Reading a nanobody interface on a SEL1-like repeat protein

The starting design is a 119-residue nanobody set against a helical surface of a SEL1-like repeat protein from an unclassified Acinetobacter. Nothing here was tested at the bench: structures and binding effects alike are computed.

Target: MNKKTILALCLSAVFLMACSSKEQREFKSALKIAQSGDATAQMKVGDLYLSGTGTEQNIEQSVHWYKAAADQGTTVAFAWLMTQAYQGNSHADQVIRKMQQDGNIFLAHWVLDLAKKNS

Starting design: QVQLVESGGGLVQPGGSLRLSCAASGSISSLFVVGWYRQAPGEQRESVASMFFNGITFYADSVKGRFTISRDNAKNTVALQMNSLKPEDTAVYYCHAAKFYGYDIESYWGQGTQVTVSS

The two are predicted to dock like this:
Amino acid sequence: MNKKTILALCLSAVFLMACSSKEQREFKSALKIAQSGDATAQMKVGDLYLSGTGTEQNIEQSVHWYKAAADQGTTVAFAWLMTQAYQGNSHADQVIRKMQQDGNIFLAHWVLDLAKKNS
Amino acid sequence: QVQLVESGGGLVQPGGSLRLSCAASGSISSLFVVGWYRQAPGEQRESVASMFFNGITFYADSVKGRFTISRDNAKNTVALQMNSLKPEDTAVYYCHAAKFYGYDIESYWGQGTQVTVSS
Repeated sequence: MNKKTILALCLSAVFLMACSSKEQREFKSALKIAQSGDATAQMKVGDLYLSGTGTEQNIEQSVHWYKAAADQGTTVAFAWLMTQAYQGNSHADQVIRKMQQDGNIFLAHWVLDLAKKNS
Repeated sequence: QVQLVESGGGLVQPGGSLRLSCAASGSISSLFVVGWYRQAPGEQRESVASMFFNGITFYADSVKGRFTISRDNAKNTVALQMNSLKPEDTAVYYCHAAKFYGYDIESYWGQGTQVTVSS
């Protein structure tokens, strides 16, 4: 490879490393807050996993963190999970089915609220 | 666009049974949720039973154990089996369906069928 080709590859790698490093720090910070039980941070981590921002894209981990927020009664997280399941996300579908099987009270309340808004 | 046509309403004695049926003009397997609402005179419309695209069902506490929602995807019908009917179940019953259009939920309603529970 000539010097121009090596330089172009190095510049691309440096740009990716710098962007990845900043996004990785932001992801790790959000993850720490999510692990402490903050539902908003849990949904943010879910979004970062879904988009692959600051971390490798991981659909299953995205659903895992949204489930954690939903398990705390976060209405937005239930809406997200059900919408994802409707759009073909099999991990979200499995989570919703399991939550119904387990008699999750927050899921039941969310469905009743949704029905009222649709009337 | 989905059109909904209800049948099966009527007059019944307390403790009796009725089966409501709702025929849909489109595939109900592709709808986000299908279900039944009811409205008594002077009251707001309330959810009775719902079935989501993935088969998850929900019932109002007042009808749980007495009412059963079901669907037949091949016939494009949704049914509500109503057992152990009480005067408090007297209402107009509406078939409902909802569909996702990207960010929007679009609701479709039947015209309603009267259920009267009286001795």

Residues are numbered sequentially along each chain, not by an antibody scheme. In the binder's CDR1 loop, Ser30 and Phe32 meet target Tyr86. CDR2 lays Phe52, Phe53, Ile56 and Phe58 against a largely hydrophobic patch that includes target Met82, Ile96 and Val111, while binder Asn54 hydrogen-bonds to target Asp93 and Arg97. In CDR3, Phe100 rests on target Thr83 and Tyr86. Each candidate alters the running best, initially this design, and is judged against it.

What is the predicted verdict on L31E/I56L/F100Q?

Result: Beneficial, and this becomes the running best. The binder shifts, its Glu31 hydrogen-bonding to target Thr83, which Leu31 did not do, and its Leu56 keeping isoleucine's contacts. Binder position 100 trades packing on target Thr83 and Tyr86 for contact with Ala79 and a hydrogen bond to Trp110. Binder Val33 gains packing as Phe32 loses it. No single change can take the credit.

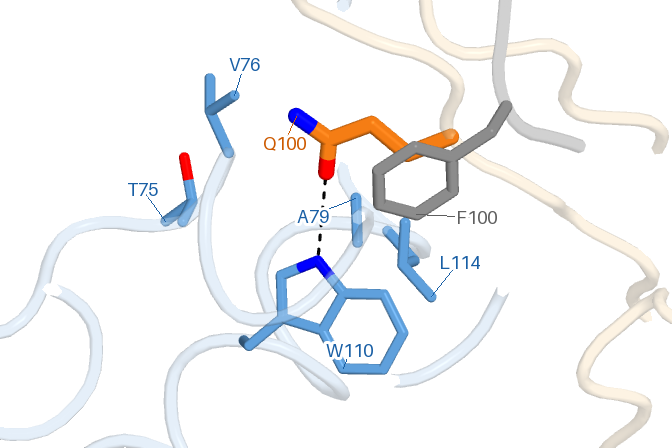
F100Q near target Ala79 and Trp110, with the old binder laid onto the new pose, the old side chain gray, the new one orange and target residues blue. Throughout, dashed lines are the polar contacts of just the one model drawn; only those that persist from model to model count as bonds in the text.

Does Q100I favour or disfavour predicted binding?

Result: It strongly disfavours it, leaving no reliable pose. Isoleucine cannot make binder Gln100's hydrogen bond to target Trp110, and its branched shape may fit poorly where the flexible amide sat.

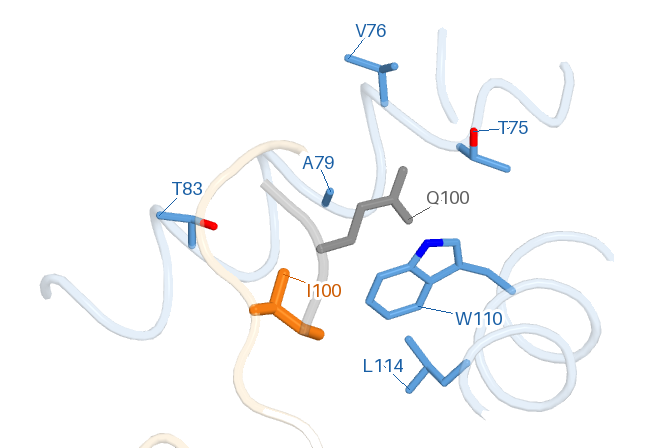
Q100I near target Ala79, Thr83 and Trp110.

Does F53Y/Q100K/G102V improve the modelled affinity?

Result: No, it drops sharply, and the binder's placement becomes uncertain. The changes add a hydroxyl to a ring lying on target Met82, Ala85 and Tyr86, put a charge beside target Trp110, and enlarge a glycine that grazed target Val76. Any of these could be responsible.

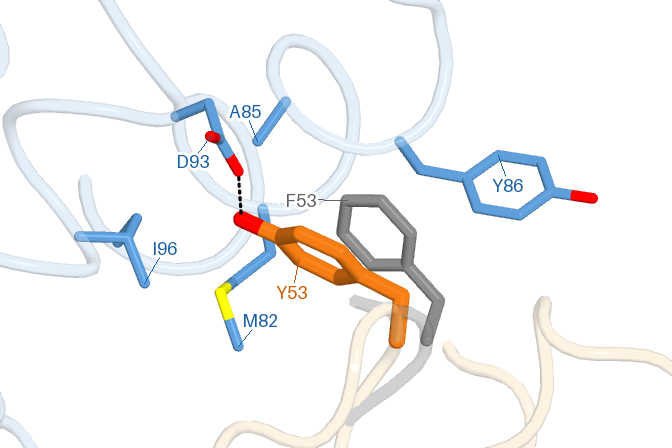
F53Y near target Met82, Ala85 and Tyr86.

Is predicted binding gained or reduced with S30Y?

Result: Reduced. Binder Ser30's hydrogen bond to target Tyr86 gives way to packing, and neighbouring Glu31 loses its bond to target Thr83. The large ring apparently does not repay the lost polar contacts.

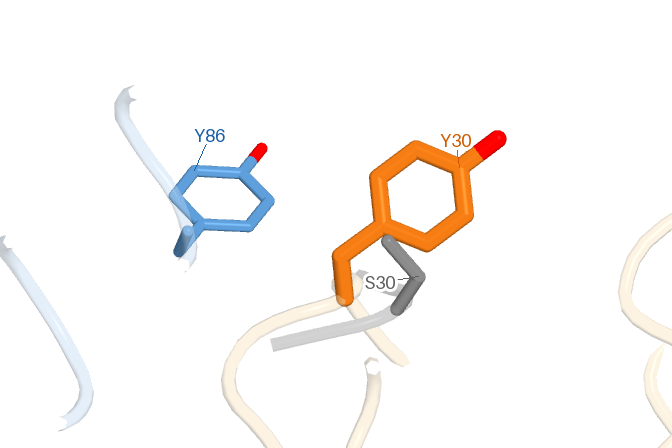
S30Y beside target Tyr86.

Is the Y103F variant expected to bind more strongly than the running best?

Result: No, far more weakly, with no dependable pose. Binder Tyr103 lay against target Val76, which phenylalanine should also manage. The contacts do not explain why losing the hydroxyl costs so much.

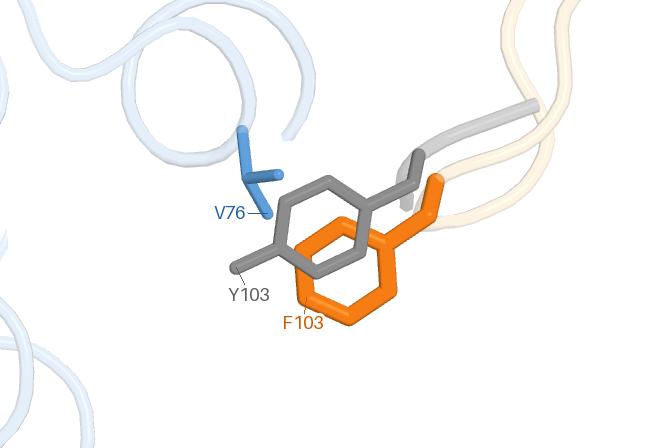
Y103F beside target Val76.

In which direction does V33L push computed binding?

Result: Downward. Binder Val33 sat against target Trp110 and Leu114, whereas leucine only brushes Leu114. Binder Glu31 also loses its bond to target Thr83, and binder Asn54 its packing on target Arg97. The longer side chain probably disturbs the fit.

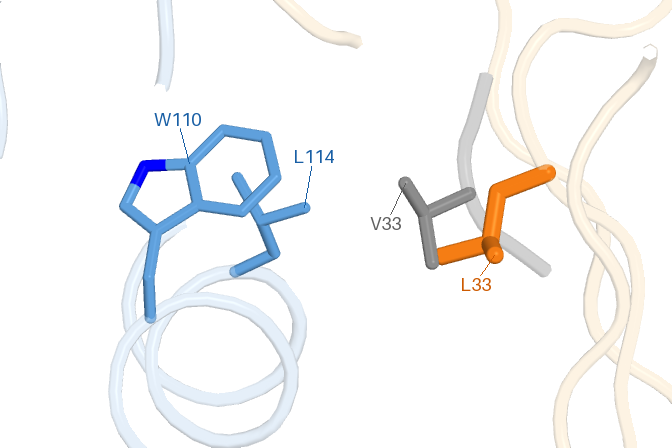
V33L near target Trp110 and Leu114.

What is the modelled verdict on E31I?

Result: Beneficial, so it is carried forward. Isoleucine gives up glutamate's hydrogen bond to target Thr83 and hardly reaches Tyr86. The pose shifts, however: binder Ser30 regains its backbone bond to target Tyr86, and Phe32 settles back onto target Met82 and Tyr86. This reseating seems to outweigh the packing lost by binder Val33 and Phe52.

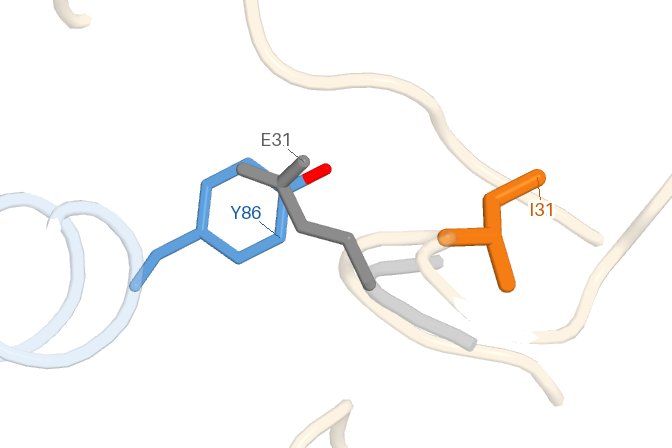
E31I beside target Tyr86, with the old binder laid onto the new pose.

Is I31K/F32R/Q100Y predicted to favour or disfavour binding?

Result: It strongly disfavours it. Binder Lys31 finds no lasting partner, Arg32 keeps target Tyr86 but loses Met82, and Ser30's backbone bond disappears. Binder Gln100, by now bonded to target Thr83, becomes a tyrosine lying on target Met82 and Trp110. Positive charges may suit this nonpolar patch poorly, but the effects cannot be separated.

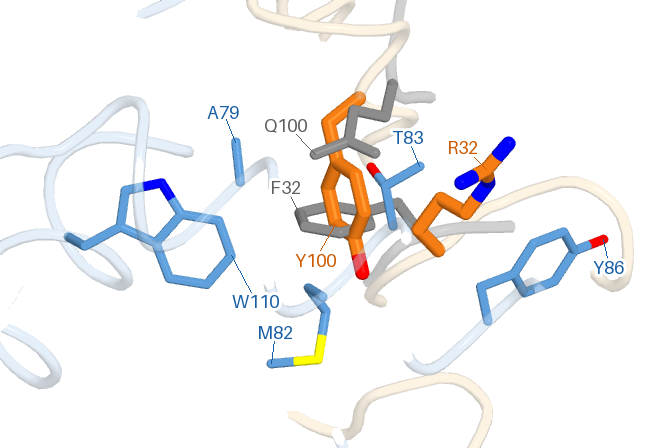
Q100Y and F32R near target Met82, Thr83, Tyr86 and Trp110, with the old binder laid onto the new pose.

Does T57D/Y103T/I105T raise the expected affinity?

Result: No, affinity drops. Binder position 57 keeps its backbone bond to target Gln100, and 103 has no stable contact before or after, but Thr105 loses isoleucine's packing on target Leu114 and Asn118. The binder shifts, its Tyr37 and Arg45 bonding to target Asn118 while contacts with target Ala115 and Thr83 are lost. The new bonds apparently fail to compensate.

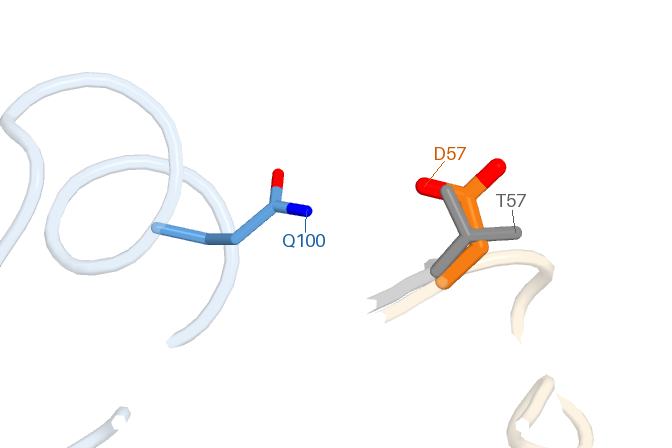
T57D beside target Gln100.

Is computed binding gained or reduced with S107T?

Result: Greatly reduced. Binder Ser107 only skims target Ala115 and Asn118, and threonine skims Asn118 alone. So small a difference in contacts leaves the size of the loss unexplained.

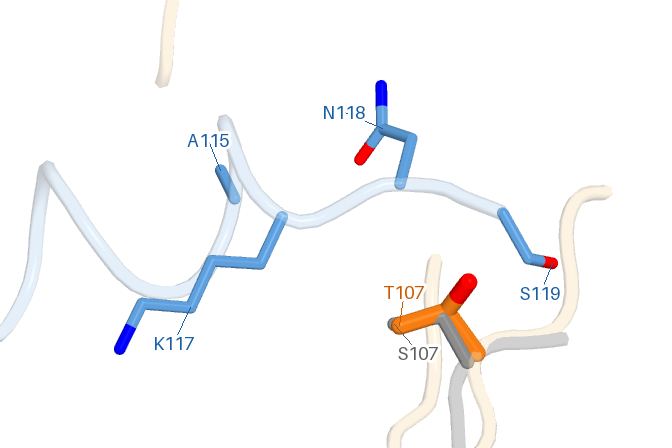
S107T near target Ala115 and Asn118.

Is F32H/F53W/F58I a stronger predicted binder than the running best?

Result: No, much weaker, and no trustworthy pose emerges. Binder Phe32 and Phe53 covered target Met82 and Tyr86, and Phe58 covered target Gln100, Leu107 and Val111. Making them respectively more polar, larger and nonaromatic may spoil that fit, though no one change can be blamed.

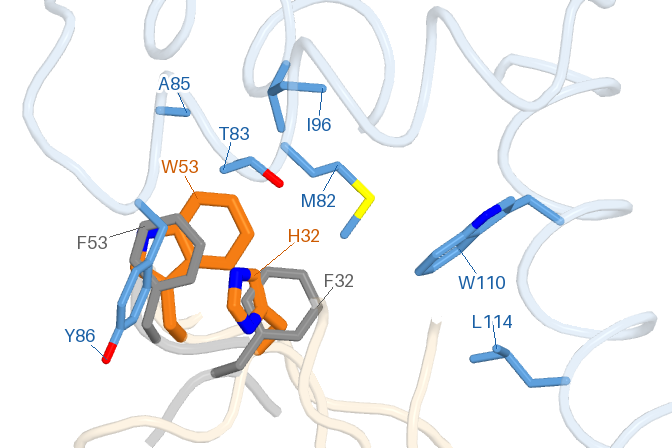
F53W and F32H near target Met82, Ala85 and Tyr86.

Which way does S30V/N54E/F58Y move modelled binding?

Result: Steeply downward, with the pose unresolved. Binder Ser30 bonded through the backbone to target Tyr86, Asn54 bonded to target Asp93 and Arg97, and Phe58 lay on target Leu107 and Val111. Glutamate near Asp93 could be repelled, but the added branch at 30 or hydroxyl at 58 may also matter.

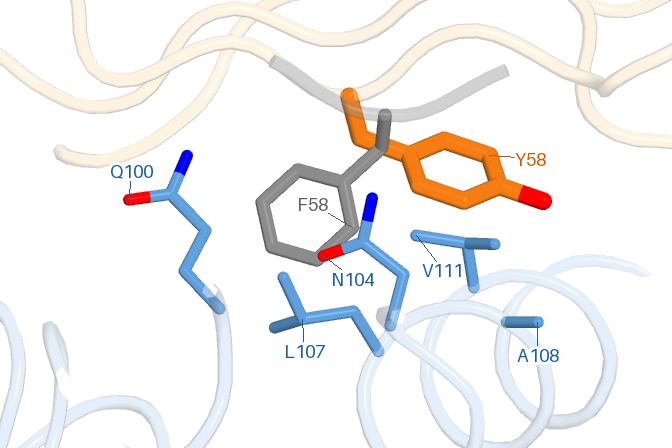
F58Y near target Gln100, Leu107 and Val111.

What verdict do the predictions give H96W?

Result: Beneficial, making this the running best. Binder His96 touched target Ala115, while tryptophan spans both Leu114 and Ala115, and framework Tyr37 gains a hydrogen bond to the Ala115 backbone. The broader ring probably covers this nonpolar spot better, enough to offset binder Gln100 losing its bond to target Thr83.

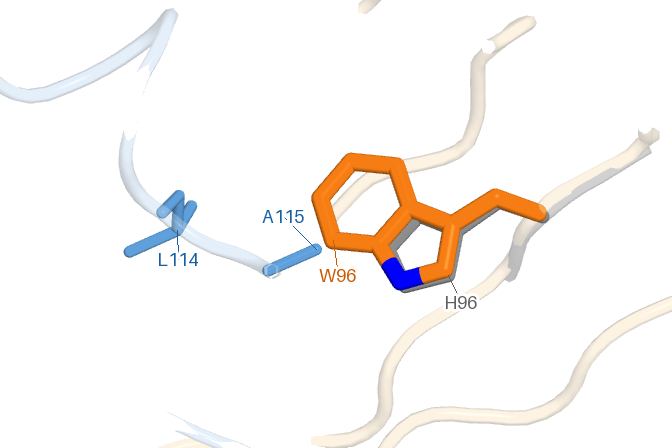
H96W beside target Leu114 and Ala115.

Does W96H/Y103R/S107E favour or disfavour computed binding?

Result: It heavily disfavours it, and the binder finds no convincing placement. Besides removing the tryptophan, it puts charges at binder 103, whose ring now lay on target Trp80 and Thr83, and at 107, near target Ala115 and Asn118. Earlier designs held a pose with His96, so the charged replacements probably contribute.

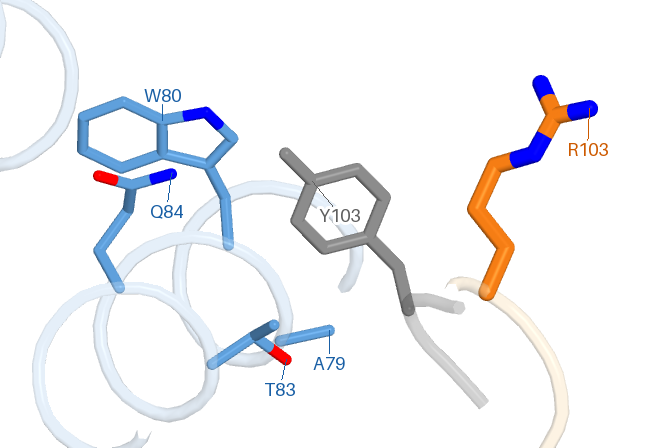
Y103R near target Trp80 and Thr83, with the variant laid onto the earlier design's pose.

Does N54T improve the predicted affinity?

Result: No, it falls steeply, and the pose becomes unreliable. Binder Asn54 hydrogen-bonded to target Asp93 and made both a backbone bond and packing contact with target Arg97. Threonine is also polar, but being shorter and branched, it probably cannot reproduce that geometry.

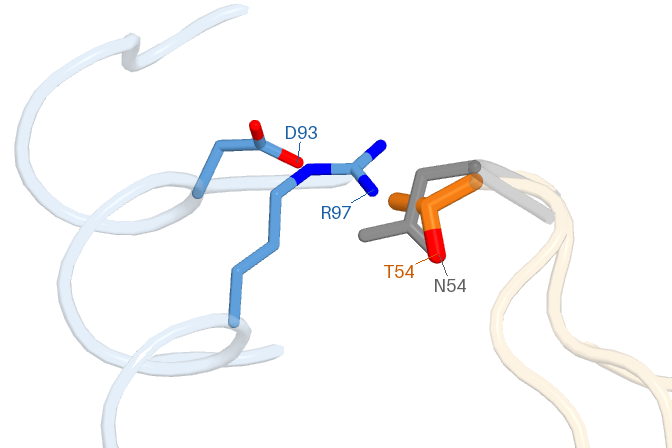
N54T near target Asp93 and Arg97.

Is expected binding gained or reduced with T57Q?

Result: Neither; it is about unchanged, and Thr57 stays. Both binder residues bond to target Gln100 through the backbone, which likely explains why the side chain matters little.

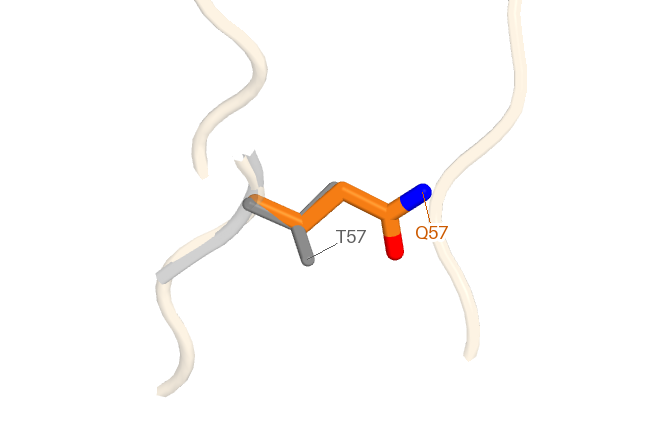
T57Q, with no target residue close enough to be drawn.

Is the I31L variant modelled as a stronger binder than the running best?

Result: No, roughly equivalent, and Ile31 stays. Both side chains merely graze target Tyr86, consistent with the earlier gain coming from reseating the binder rather than from isoleucine's own contacts.

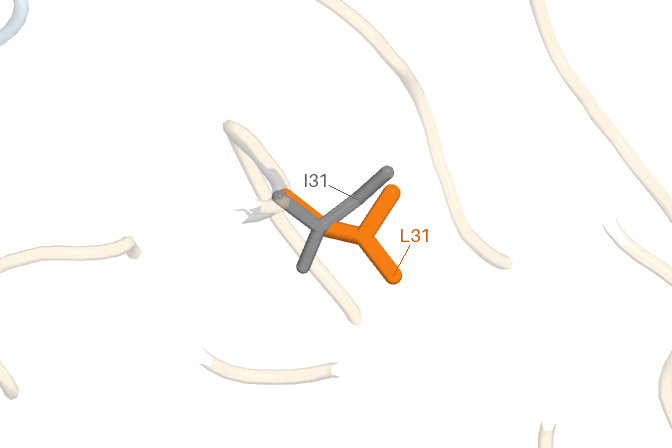
I31L, with no target residue near enough to appear.

The best design overall carries L31I/I56L/H96W/F100Q relative to the start. It is predicted to bind far better, with a confidently modelled interface.

Final design: QVQLVESGGGLVQPGGSLRLSCAASGSISSIFVVGWYRQAPGEQRESVASMFFNGLTFYADSVKGRFTISRDNAKNTVALQMNSLKPEDTAVYYCWAAKQYGYDIESYWGQGTQVTVSS

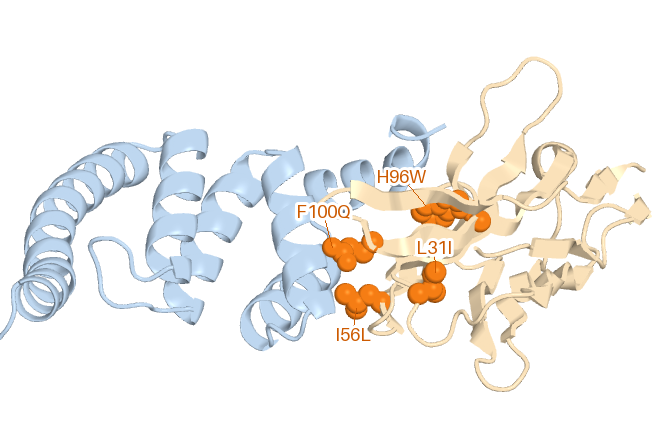
The final complex, with the target pale blue, the binder pale orange and side chains that differ from the start as orange spheres.

For this target, the predictions favour aromatic and aliphatic cover across the helices. Binder Phe32, Phe52 and Phe53 gather around target Met82, Leu56 meets target Ile96, and Phe58 lies on target Leu107 and Val111, although none of these was varied alone. Target Leu114 is met by binder Ile105 and by Trp96, whose large ring outperforms histidine.

They also favour particular polar residues on the binder: a small serine at 30 by target Tyr86, asparagine at 54 by target Asp93 and Arg97, glutamine at 100 by target Thr83, and tyrosine at 103 by target Trp80. There is some latitude at binder 31, which accepts isoleucine or leucine, and at 57, which accepts threonine or glutamine.

The predictions argue against extra bulk at binder 30, 33 or 107, glutamate at 31, and branched replacements at 54 or 100. Even swaps as mild as Y103F and S107T prove costly in the models, and an extra hydrogen bond is no assurance of better predicted binding when packing is lost elsewhere.